# A two-helix minibinder against a Hyellaceae histidine kinase

The starting design is a 67-residue minibinder whose two helices lie against a mostly helical, largely hydrophobic surface of a histidine kinase from Hyellaceae. The poses and binding outcomes described here all come from computer models of the two proteins together and have not been measured.

Target sequence, possibly a single domain: MGKLIEFQAVGRDITERKQTETIVQQQLAQIEAIYATAPVGLCFLDRERRYIQMNERLAEINGLPVSEHLGRTVREILPELADIQEPIFEQVFQTGQPILDVEVQGTTPAQPGVERYWLANYYPLTGVNEQPLGINITVLEITDRKQAEQERDRILAEAQSAREAAEQANRDKDEFVAVVAHELRSPINSVAGWMQLLRTRQFDQATINRAYDAIERGTQTQVQLIEDLLDYLVSLVARCD

Starting binder: SKIERLIEALRNFQEKMISGSRKMIELLEAMSSGGSKKEIEKLLEEAEEFLDELKEAYEKLMEALKQ

Structure prediction before any mutation:
């Protein structure tokens, strides 16, 4: 009786430990799966800025295997980007505050000489005594977004310039039409006016002489205007051929 | 083309303007020299016809400009 009760008590204790261990192992596996499958680069740096942990996505961004990062510093792996990143690391360590939405531009060994853009977040990991243990970093490539924005801005600038040029051409056309209409209508009205007066037969030689001068001078002016317009328009047709 | 139609309308207007001006000068010469009533009436009618042609040519030119 006492020996059987003692075995049953040990059996229940072991079962409770295994259930707790199973729950912990399942949570760890879930966290590891999230880290590994995240669509962003992830790493943890220690206080000396060494890569302690990272996912494959970040290794692809940097262009080196995970194994070649571990235990090495950001400056050793990414010397061209370290000048940008190290002040950020220092600020995070000194303040204990995250730095978010940092746009980083540069190159990595993944594509030497090719400028790329990333959006990075820097989170301190604080220990039990409020001392920083290191920095968790998230990295998202935004190169395609930046290139699309630059292309959009270029297209918009070109469209605005074309619209302004079209508006100016339209104003020039309206002014041209107004000038032609005014300058060519004037002699029509003058001739009509002189004919109406001459039809009345209530005029003297001075009136006849004024009509003669007005018609002769008006005709000469209008012939020259029309010749200038024709020369311009013929030149436009020749350039289109 | 639009430009070619405009060129044609301008040339037509120019031709009508020159012809009309010549007719007006003939009328003025007849009036100044004391031409016959019949001669002056004929020249007045001819000048009115050229003025109408000039107005028509102007309207065709304005139509070509609007396009």
């Amino acid at each position: 009786m006492g020996k059987l009760i003692e075995f049953q008590a040990v059996g229940r204790d072991i079962t409770e430990r295994k259930q707790t261990e199973t729950i912990v192992q399942q949570q760890l596996a879930q966290i590891e799966a999230i880290y590994a499958t995240a669509p962003v680069g992830l790493c943890f740096l220690d206080r000396e800025r060494r890569y302690i942990q990272m996912n494959e996505r970040l290794a692809e961004i940097n262009g080196l295997p995970v194994s070649e990062h571990l235990g090495r510093t950001v400056r050793e792996i990414l010397p061209e980007l370290a000048d940008i990143q190290e002040p950020i690391f220092e600020q995070v360590f000194q303040t204990g505050q995250p730095i978010l939405d940092v746009e980083v531009q540069g190159t990595t060994p993944a594509q030497p000489g090719v400028e790329r853009y990333w959006l990075a977040n820097y989170y301190p990991l604080t220990g039990v005594n409020e001392q920083p243990l290191g920095i968790n970093i998230t990295v998202l490539e935004i190169t395609d977004r930046k290139q699309a924005e630059q292309e959009r801005d270029r297209i918009l600038a070109e469209a605005q310039s074309a619209r302004e040029a079209a508006e100016q051409a339209n104003r020039d056309k309206d002014e041209f039409v107004a000038v032609v209409a005014h300058e060519l209508r004037s002699p029509i009205n003058s001739v009509a006016g002189w004919m109406q007066l001459l039809r009345t037969r209530q005029f003297d030689q001075a009136t006849i002489n004024r009509a003669y001068d007005a018609i002769e001078r008006g005709t000469q002016t209008q012939v020259q205007l029309i010749e200038d317009l024709l020369d311009y328009l013929v030149s436009l047709v020749a350039r289109c051929d | 083309s639009k430009i070619e139609r405009l060129i044609e309308a301008l040339r037509n207007f120019q031709e009508k303007m020159i012809s009309g001006s010549r007719k007006m000068i003939e009328l003025l010469e007849a009036m100044s020299s004391g031409g016959s009533k019949k001669e002056i009436e004929k020249l007045l009618e001819e000048a009115e016809e050229f003025l109408d042609e000039l107005k028509e040519a102007y309207e065709k030119l304005m139509e070509a400009l609007k396009q």

The binder's first helix runs along the target from V237 to Q205, with M31 reaching L198 and F203. Its second helix returns along the target from R199 to F176. Every change is made in the binder, and each trial is compared with the baseline, the best design so far.

## The binder's tip and the patch around target M195

What happens with I3A+A47L? The variant ranks lower. In the baseline, binder I3 rests against target V237 and binder A47 against target M195. Alanine offers less hydrophobic surface at the first site, while leucine needs more room at the second. The variant cannot be placed reliably on the target, so its contacts are unknown, and either change could be responsible.

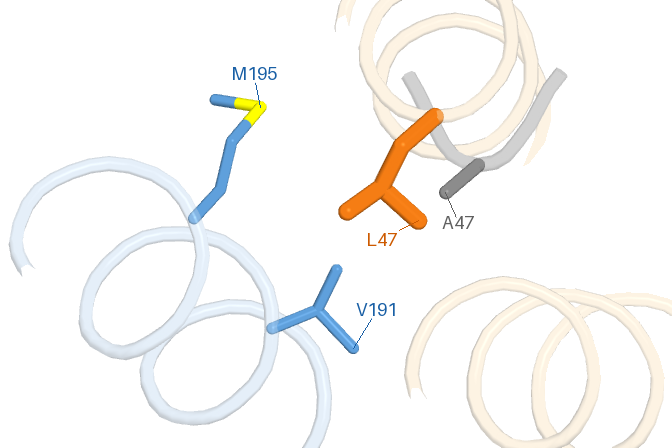
A47L is shown near target V191 and M195, with the old side chain in gray, the new one in orange and target residues in blue. Each close-up shows one of several predicted models, with close polar atoms joined by dashes; the text goes by what most predictions agree on, which may be fewer bonds.

How does A47M fare alone? It is predicted to be harmful, and the model again settles on no trustworthy arrangement. Methionine is flexible and hydrophobic, which might seem a good match for target M195. However, alanine already reaches that residue, so there may be little space for anything longer.

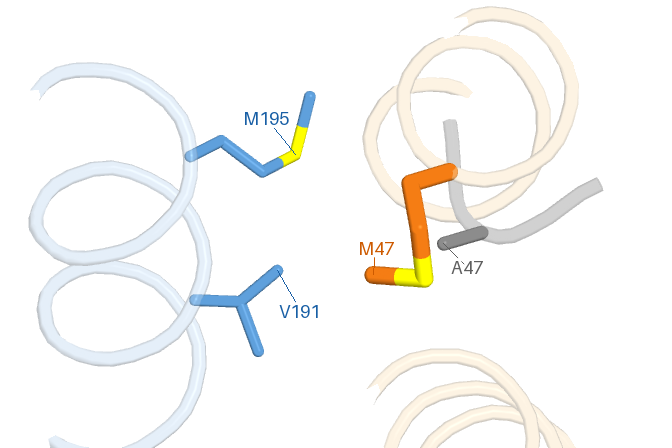
A47M is shown with target V191 and M195.

What about I3T+A47I? This pair ranks far lower, with an uncertain binding geometry. Threonine brings a polar hydroxyl to the position facing target V237, and isoleucine puts a branched side chain beside target M195. Their effects cannot be separated, but every variant that enlarges A47 does worse, consistent with a tight space there.

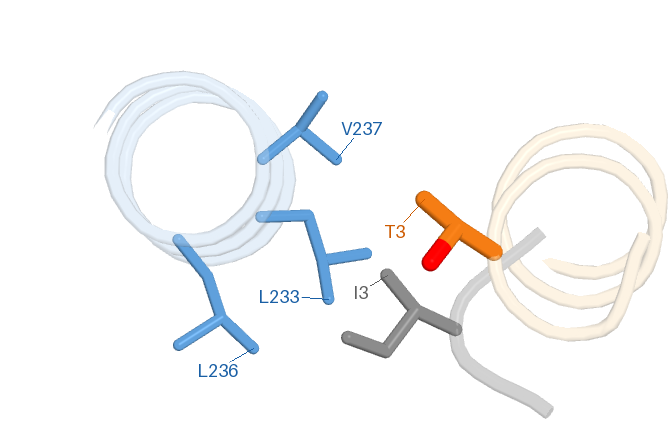
I3T is shown with target L233, L236 and V237.

## Along the first helix

What does M31W do? The variant is expected to be a weaker binder. Near the far end of the first helix, M31 nestles against target L198 and F203. Methionine can bend to fit between such neighbors, whereas tryptophan's rigid rings may not, though there is no dependable model of the complex to confirm a clash.

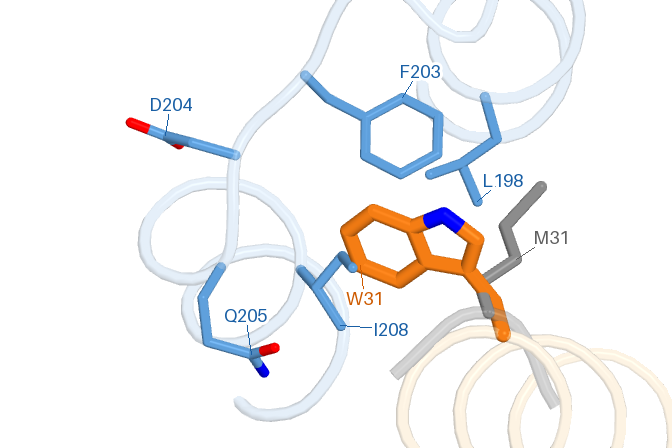
M31W, overlaid on the earlier design's pose, is shown with target L198, F203, Q205 and I208.

How does I7F compare? It is inferior by the score, and its placement is unresolved. Binder I7 lies against target L233 and V234. Phenylalanine keeps the position hydrophobic, so the likely problem is the size or shape of its ring against these aliphatic side chains.

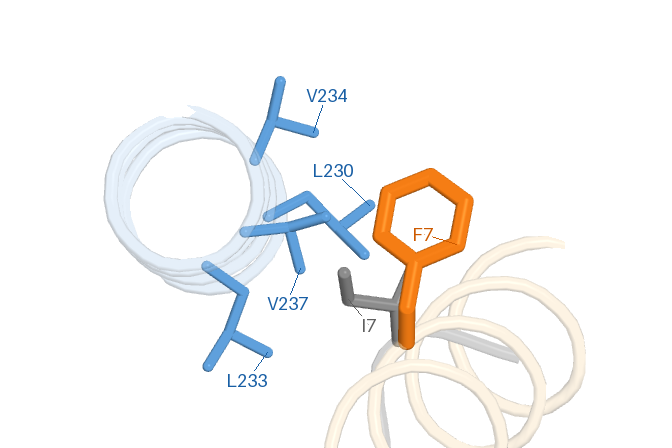
I7F is shown with target L230, L233, V234 and V237.

And I7E+R11V? Together they are predicted to be harmful. Glutamate puts a charge where isoleucine meets target L233 and V234, and valine shortens binder R11, which leans on target L230. Burying a charge and losing reach are both plausible costs, but without a reliable pose neither can be singled out.

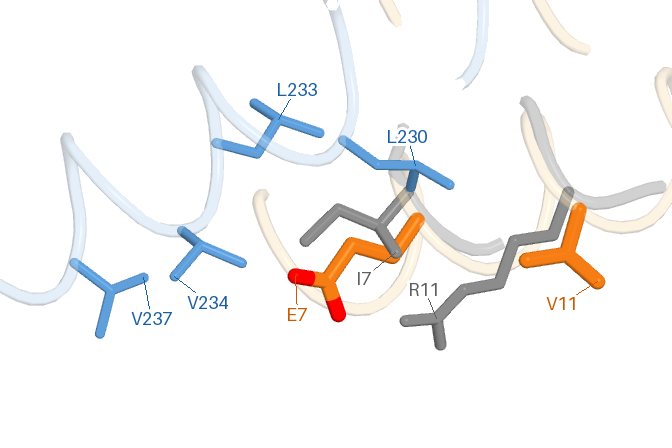
I7E and R11V are shown with target L230, L233, V234 and V237.

## Around the turn between the helices

What comes of I40F? It ranks lower. Binder I40, early in the second helix, only grazes target R201, and the variant gives no convincing model of the complex. So marginal a contact does not explain the result; the ring might instead disturb the binder's own packing.

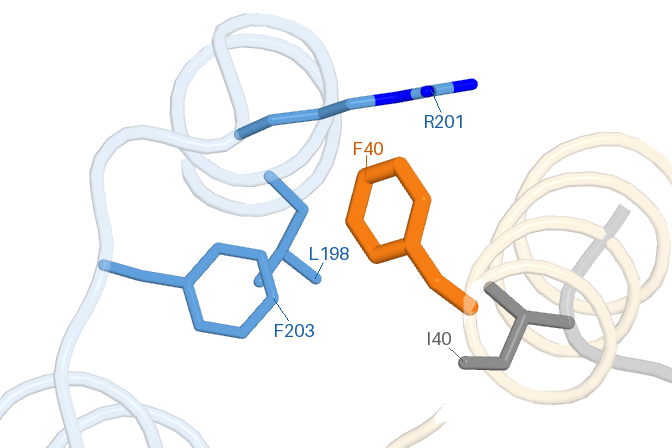
I40F is shown with target L198, R201 and F203.

What is the effect of E48K+L51H? The variant is expected to bind more weakly, and its position on the target is uncertain. Binder E48 touches target M195 and forms a salt bridge with target R199, so lysine would replace an attraction with like charges. Histidine also brings polarity to where binder L51 meets target V191 and A192. This trial cannot divide the cost between them.

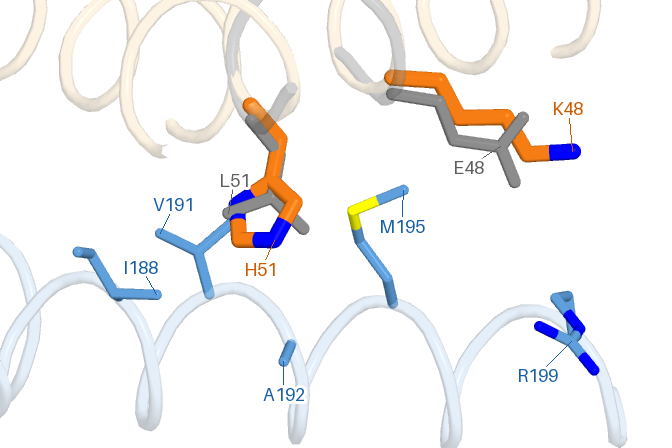
L51H and E48K are shown with target I188, V191, A192, M195 and R199.

Does L28I make a difference? It is inferior by the score. Binder L28 fits among target L198, I208, A211 and Y212. Isoleucine is the same size but branches closer to the backbone, which may alter the fit in this setting. The new contacts cannot be established, and the starting design is still the baseline.

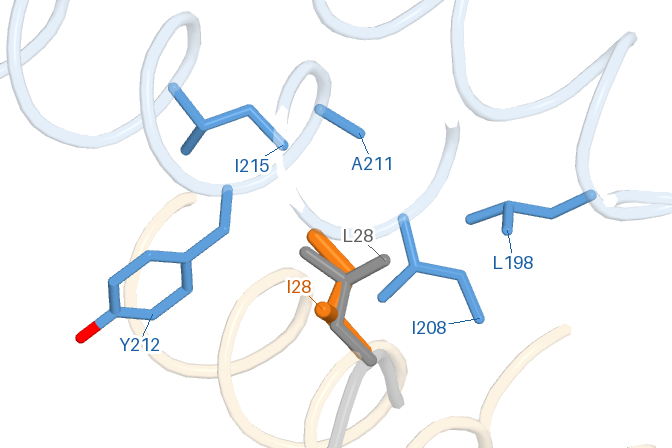
L28I is shown with target L198, I208, A211, Y212 and I215.

## The site beside target L184

What follows from F13Y? It is predicted to be helpful and becomes the baseline. Binder F13 sits against target L184, I188 and I226. Tyrosine gives up I188, keeps L184 and I226, and adds a hydrogen bond to the backbone of L184. The site appears to suit an aromatic ring with a polar tip, which can cover hydrophobic side chains while reaching the target's main chain.

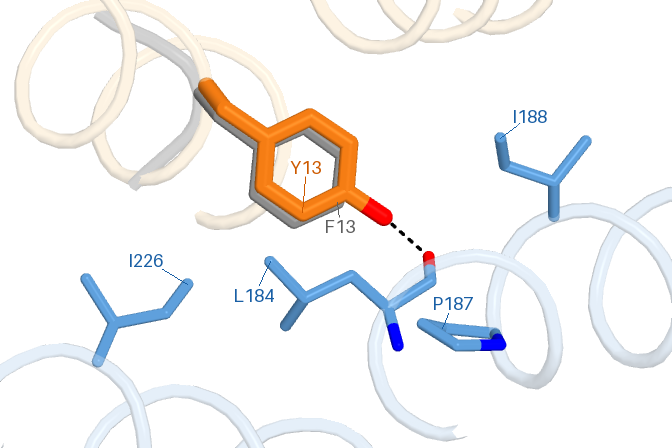
F13Y is shown with target L184, P187, I188 and I226.

How does Y13H+E45R perform? It ranks far lower and has no credible pose. Histidine is shorter and more polar than tyrosine, so it may neither reach the backbone of target L184 nor cover target I226 as well. Binder E45 has no lasting contact with the target, which makes position 13 the likelier cause, although the charge reversal could also matter. Y13 stays.

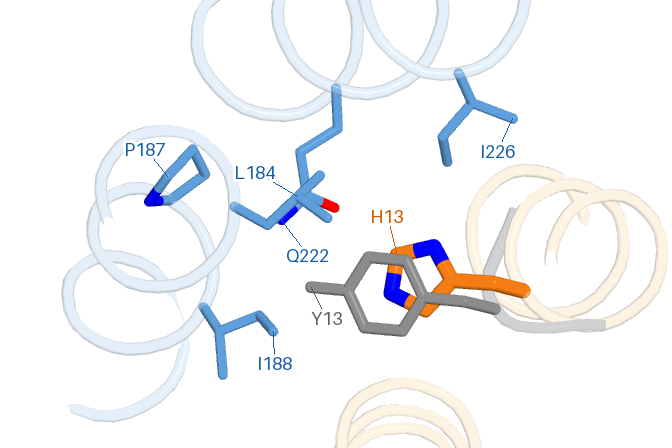
Y13H is shown with target L184, P187, I188, Q222 and I226.

## The second helix and its neighbors

What do L44Y+L65F bring? The pair is superior by the score, and both changes are carried forward. Binder L44 simply touches target R199. Tyrosine keeps that contact, adds packing against target M195, and makes hydrogen bonds to R199 and the backbone of M195. At the other end of the helix, binder position 65 shifts from target F176 and V180 to V177 and V180. The tyrosine's added interactions offer an attractive explanation, but neither change is tested alone.

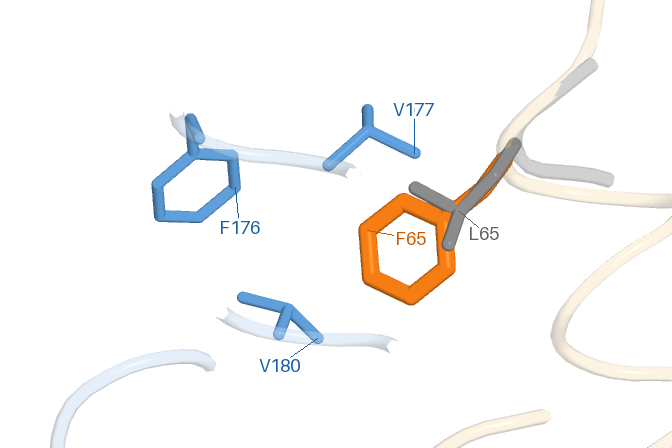
L65F is shown with target F176, V177 and V180.

Where does L28I+L54W land? It is expected to be a stronger binder and becomes the new baseline. Binder L54 reaches only target I188, while tryptophan spreads across P187, I188 and V191. Binder I28 keeps target A211 and Y212 but lets go of L198 and I208. Neighboring binder residues adjust too: M24 gains target W194, I25 gains I215 and Y58 gains A181, while L51 loses I188 and V191.

Since L28I alone ranks lower on the starting design, the broad tryptophan ring is the likelier source of the gain. That remains an inference, because the surrounding sequence now differs and L54W is never isolated.

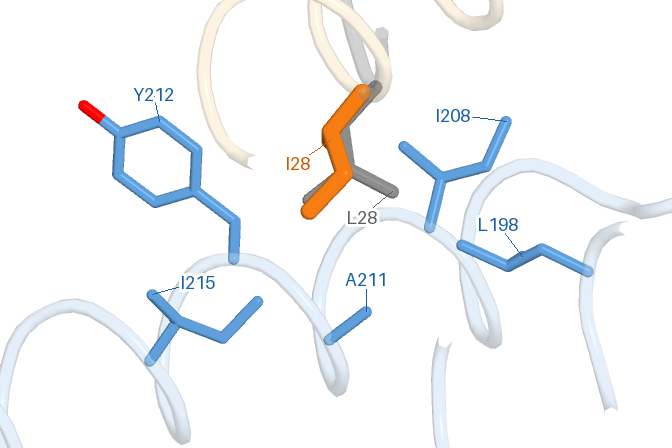
L28I is shown with target L198, I208, A211, Y212 and I215.

## The ends of the binder

What happens with F65M+K66R? The pair ranks about level with the baseline and is not kept. Methionine retains the contacts of binder F65 with target V177 and V180 and also reaches F176. Binder K66 has no persistent partner, and arginine merely brushes target K173. This patch seems to accept either an aromatic or a flexible hydrophobic side chain.

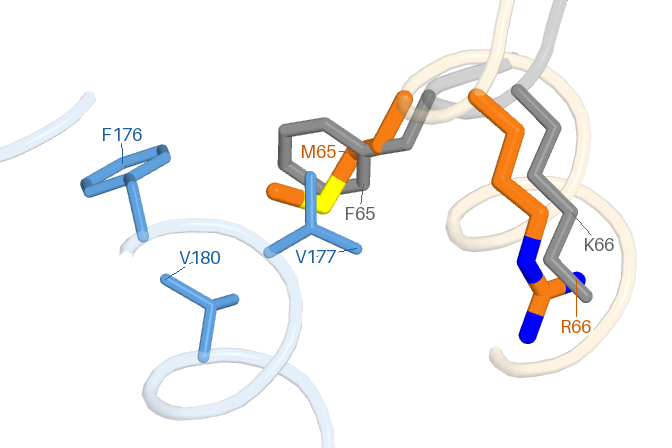
F65M and K66R are shown with target F176, V177 and V180.

How about I3L+K66R? It is predicted to be harmless but brings no gain, so the baseline stands. Binder I3 now lies against target L233, L236 and V237, and leucine keeps the last two. Position 66 stays free of the target with either side chain. Hydrophobic bulk at position 3 may matter more than its exact branching.

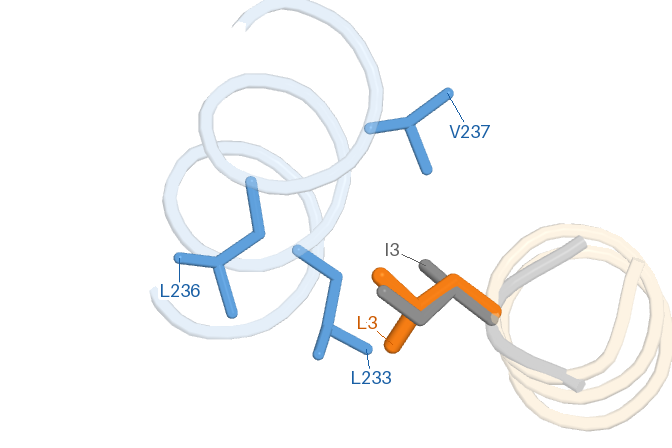
I3L is shown with target L233, L236 and V237.

## Across the target from I188 to R199

What results from E48R+Q67E? The variant is expected to be a much weaker binder. Arginine still touches target M195, but the salt bridge from binder position 48 to target R199 is gone. Binder Y44 also loses its hydrogen bond to the backbone of M195, and binder M17 trades target I226 for T219. Position 67 stays clear of the target before and after. As with E48K, a positive charge near R199 is the probable culprit, though neither reversal is tested alone.

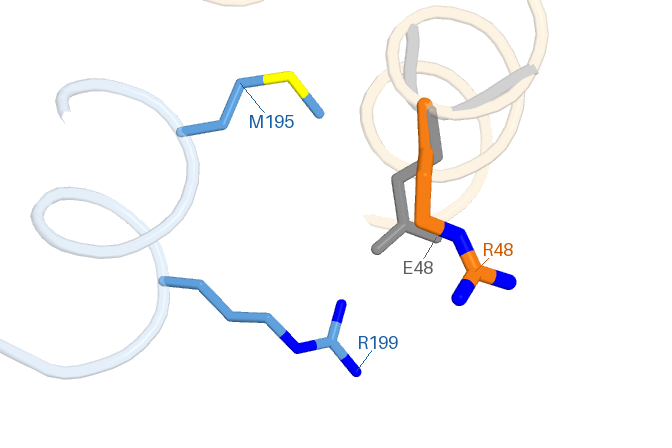
E48R is shown with target M195 and R199.

What does L51H do by itself? It ranks about the same as the baseline and is not adopted. Binder L51 at this stage touches only target A192. Histidine lies against I188, V191, A192 and M195 and makes a hydrogen bond to the backbone of I188, while binder A47 loses target M195. The cost of burying a polar ring may offset the new interactions, so more contacts need not mean a higher rank. The result also points toward E48K as the trouble in the earlier pair, albeit on a different baseline.

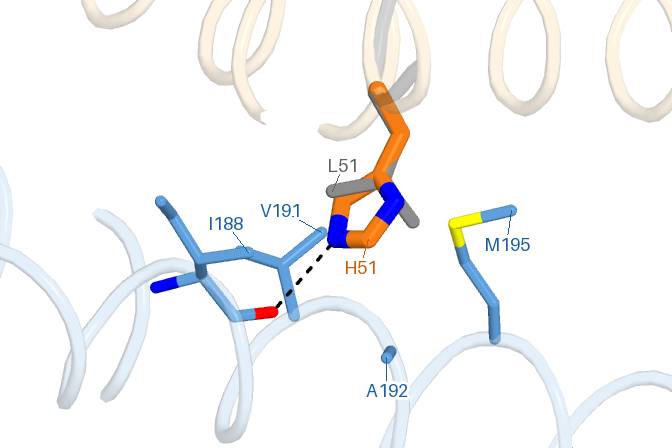
L51H is shown with target I188, V191, A192 and M195.

## What this target wants from a binder

The best design overall carries F13Y+L28I+L44Y+L54W+L65F. It ranks far higher than the start, and its interface is modeled with confidence.

Final binder: SKIERLIEALRNYQEKMISGSRKMIELIEAMSSGGSKKEIEKLYEEAEEFLDEWKEAYEKLMEAFKQ

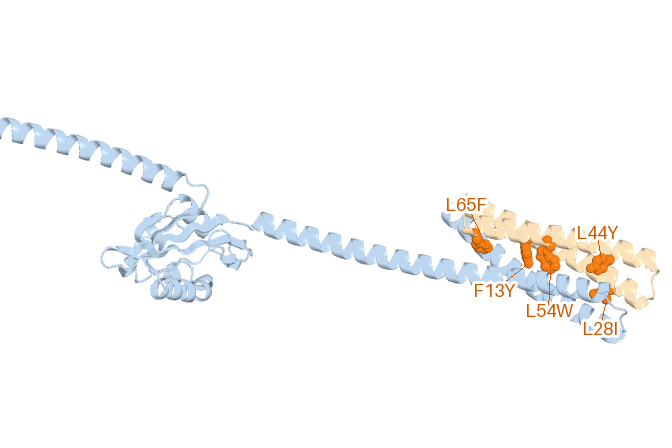
The whole final complex is shown with the target in pale blue, the binder in pale orange and the side chains that differ from the start as orange spheres.

The predictions favor a continuous hydrophobic face on the first helix. Binder I3, L6, I7 and L10 cover the target from I226 to V237, while M17, I18, M24, I25, I28 and M31 continue the strip toward target F203. Binder Q14, S21 and S32 add hydrogen bonds to target E227, T219 and Q205, although these are not varied in any trial.

The best-supported single choice is tyrosine at binder position 13, which combines packing with a hydrogen bond to the backbone of target L184. On the second helix, binder Y44 and Y58 do likewise at target M195 and A181, and W54 covers target P187, I188 and V191. Y44 and W54 each arrive with a second change, so their individual value is less certain. Binder E48 and E59 supply negative charges for target R199 and R185.

The models leave some freedom for isoleucine or leucine at binder position 3, phenylalanine or methionine at 65, and leucine or histidine at 51. They disfavor enlarging A47 and placing bulky rings at 7, 31 or 40. On the evidence of paired changes, they also argue against a small or polar residue at 3, a charge at 7, histidine at 13 and a positive side chain at 48.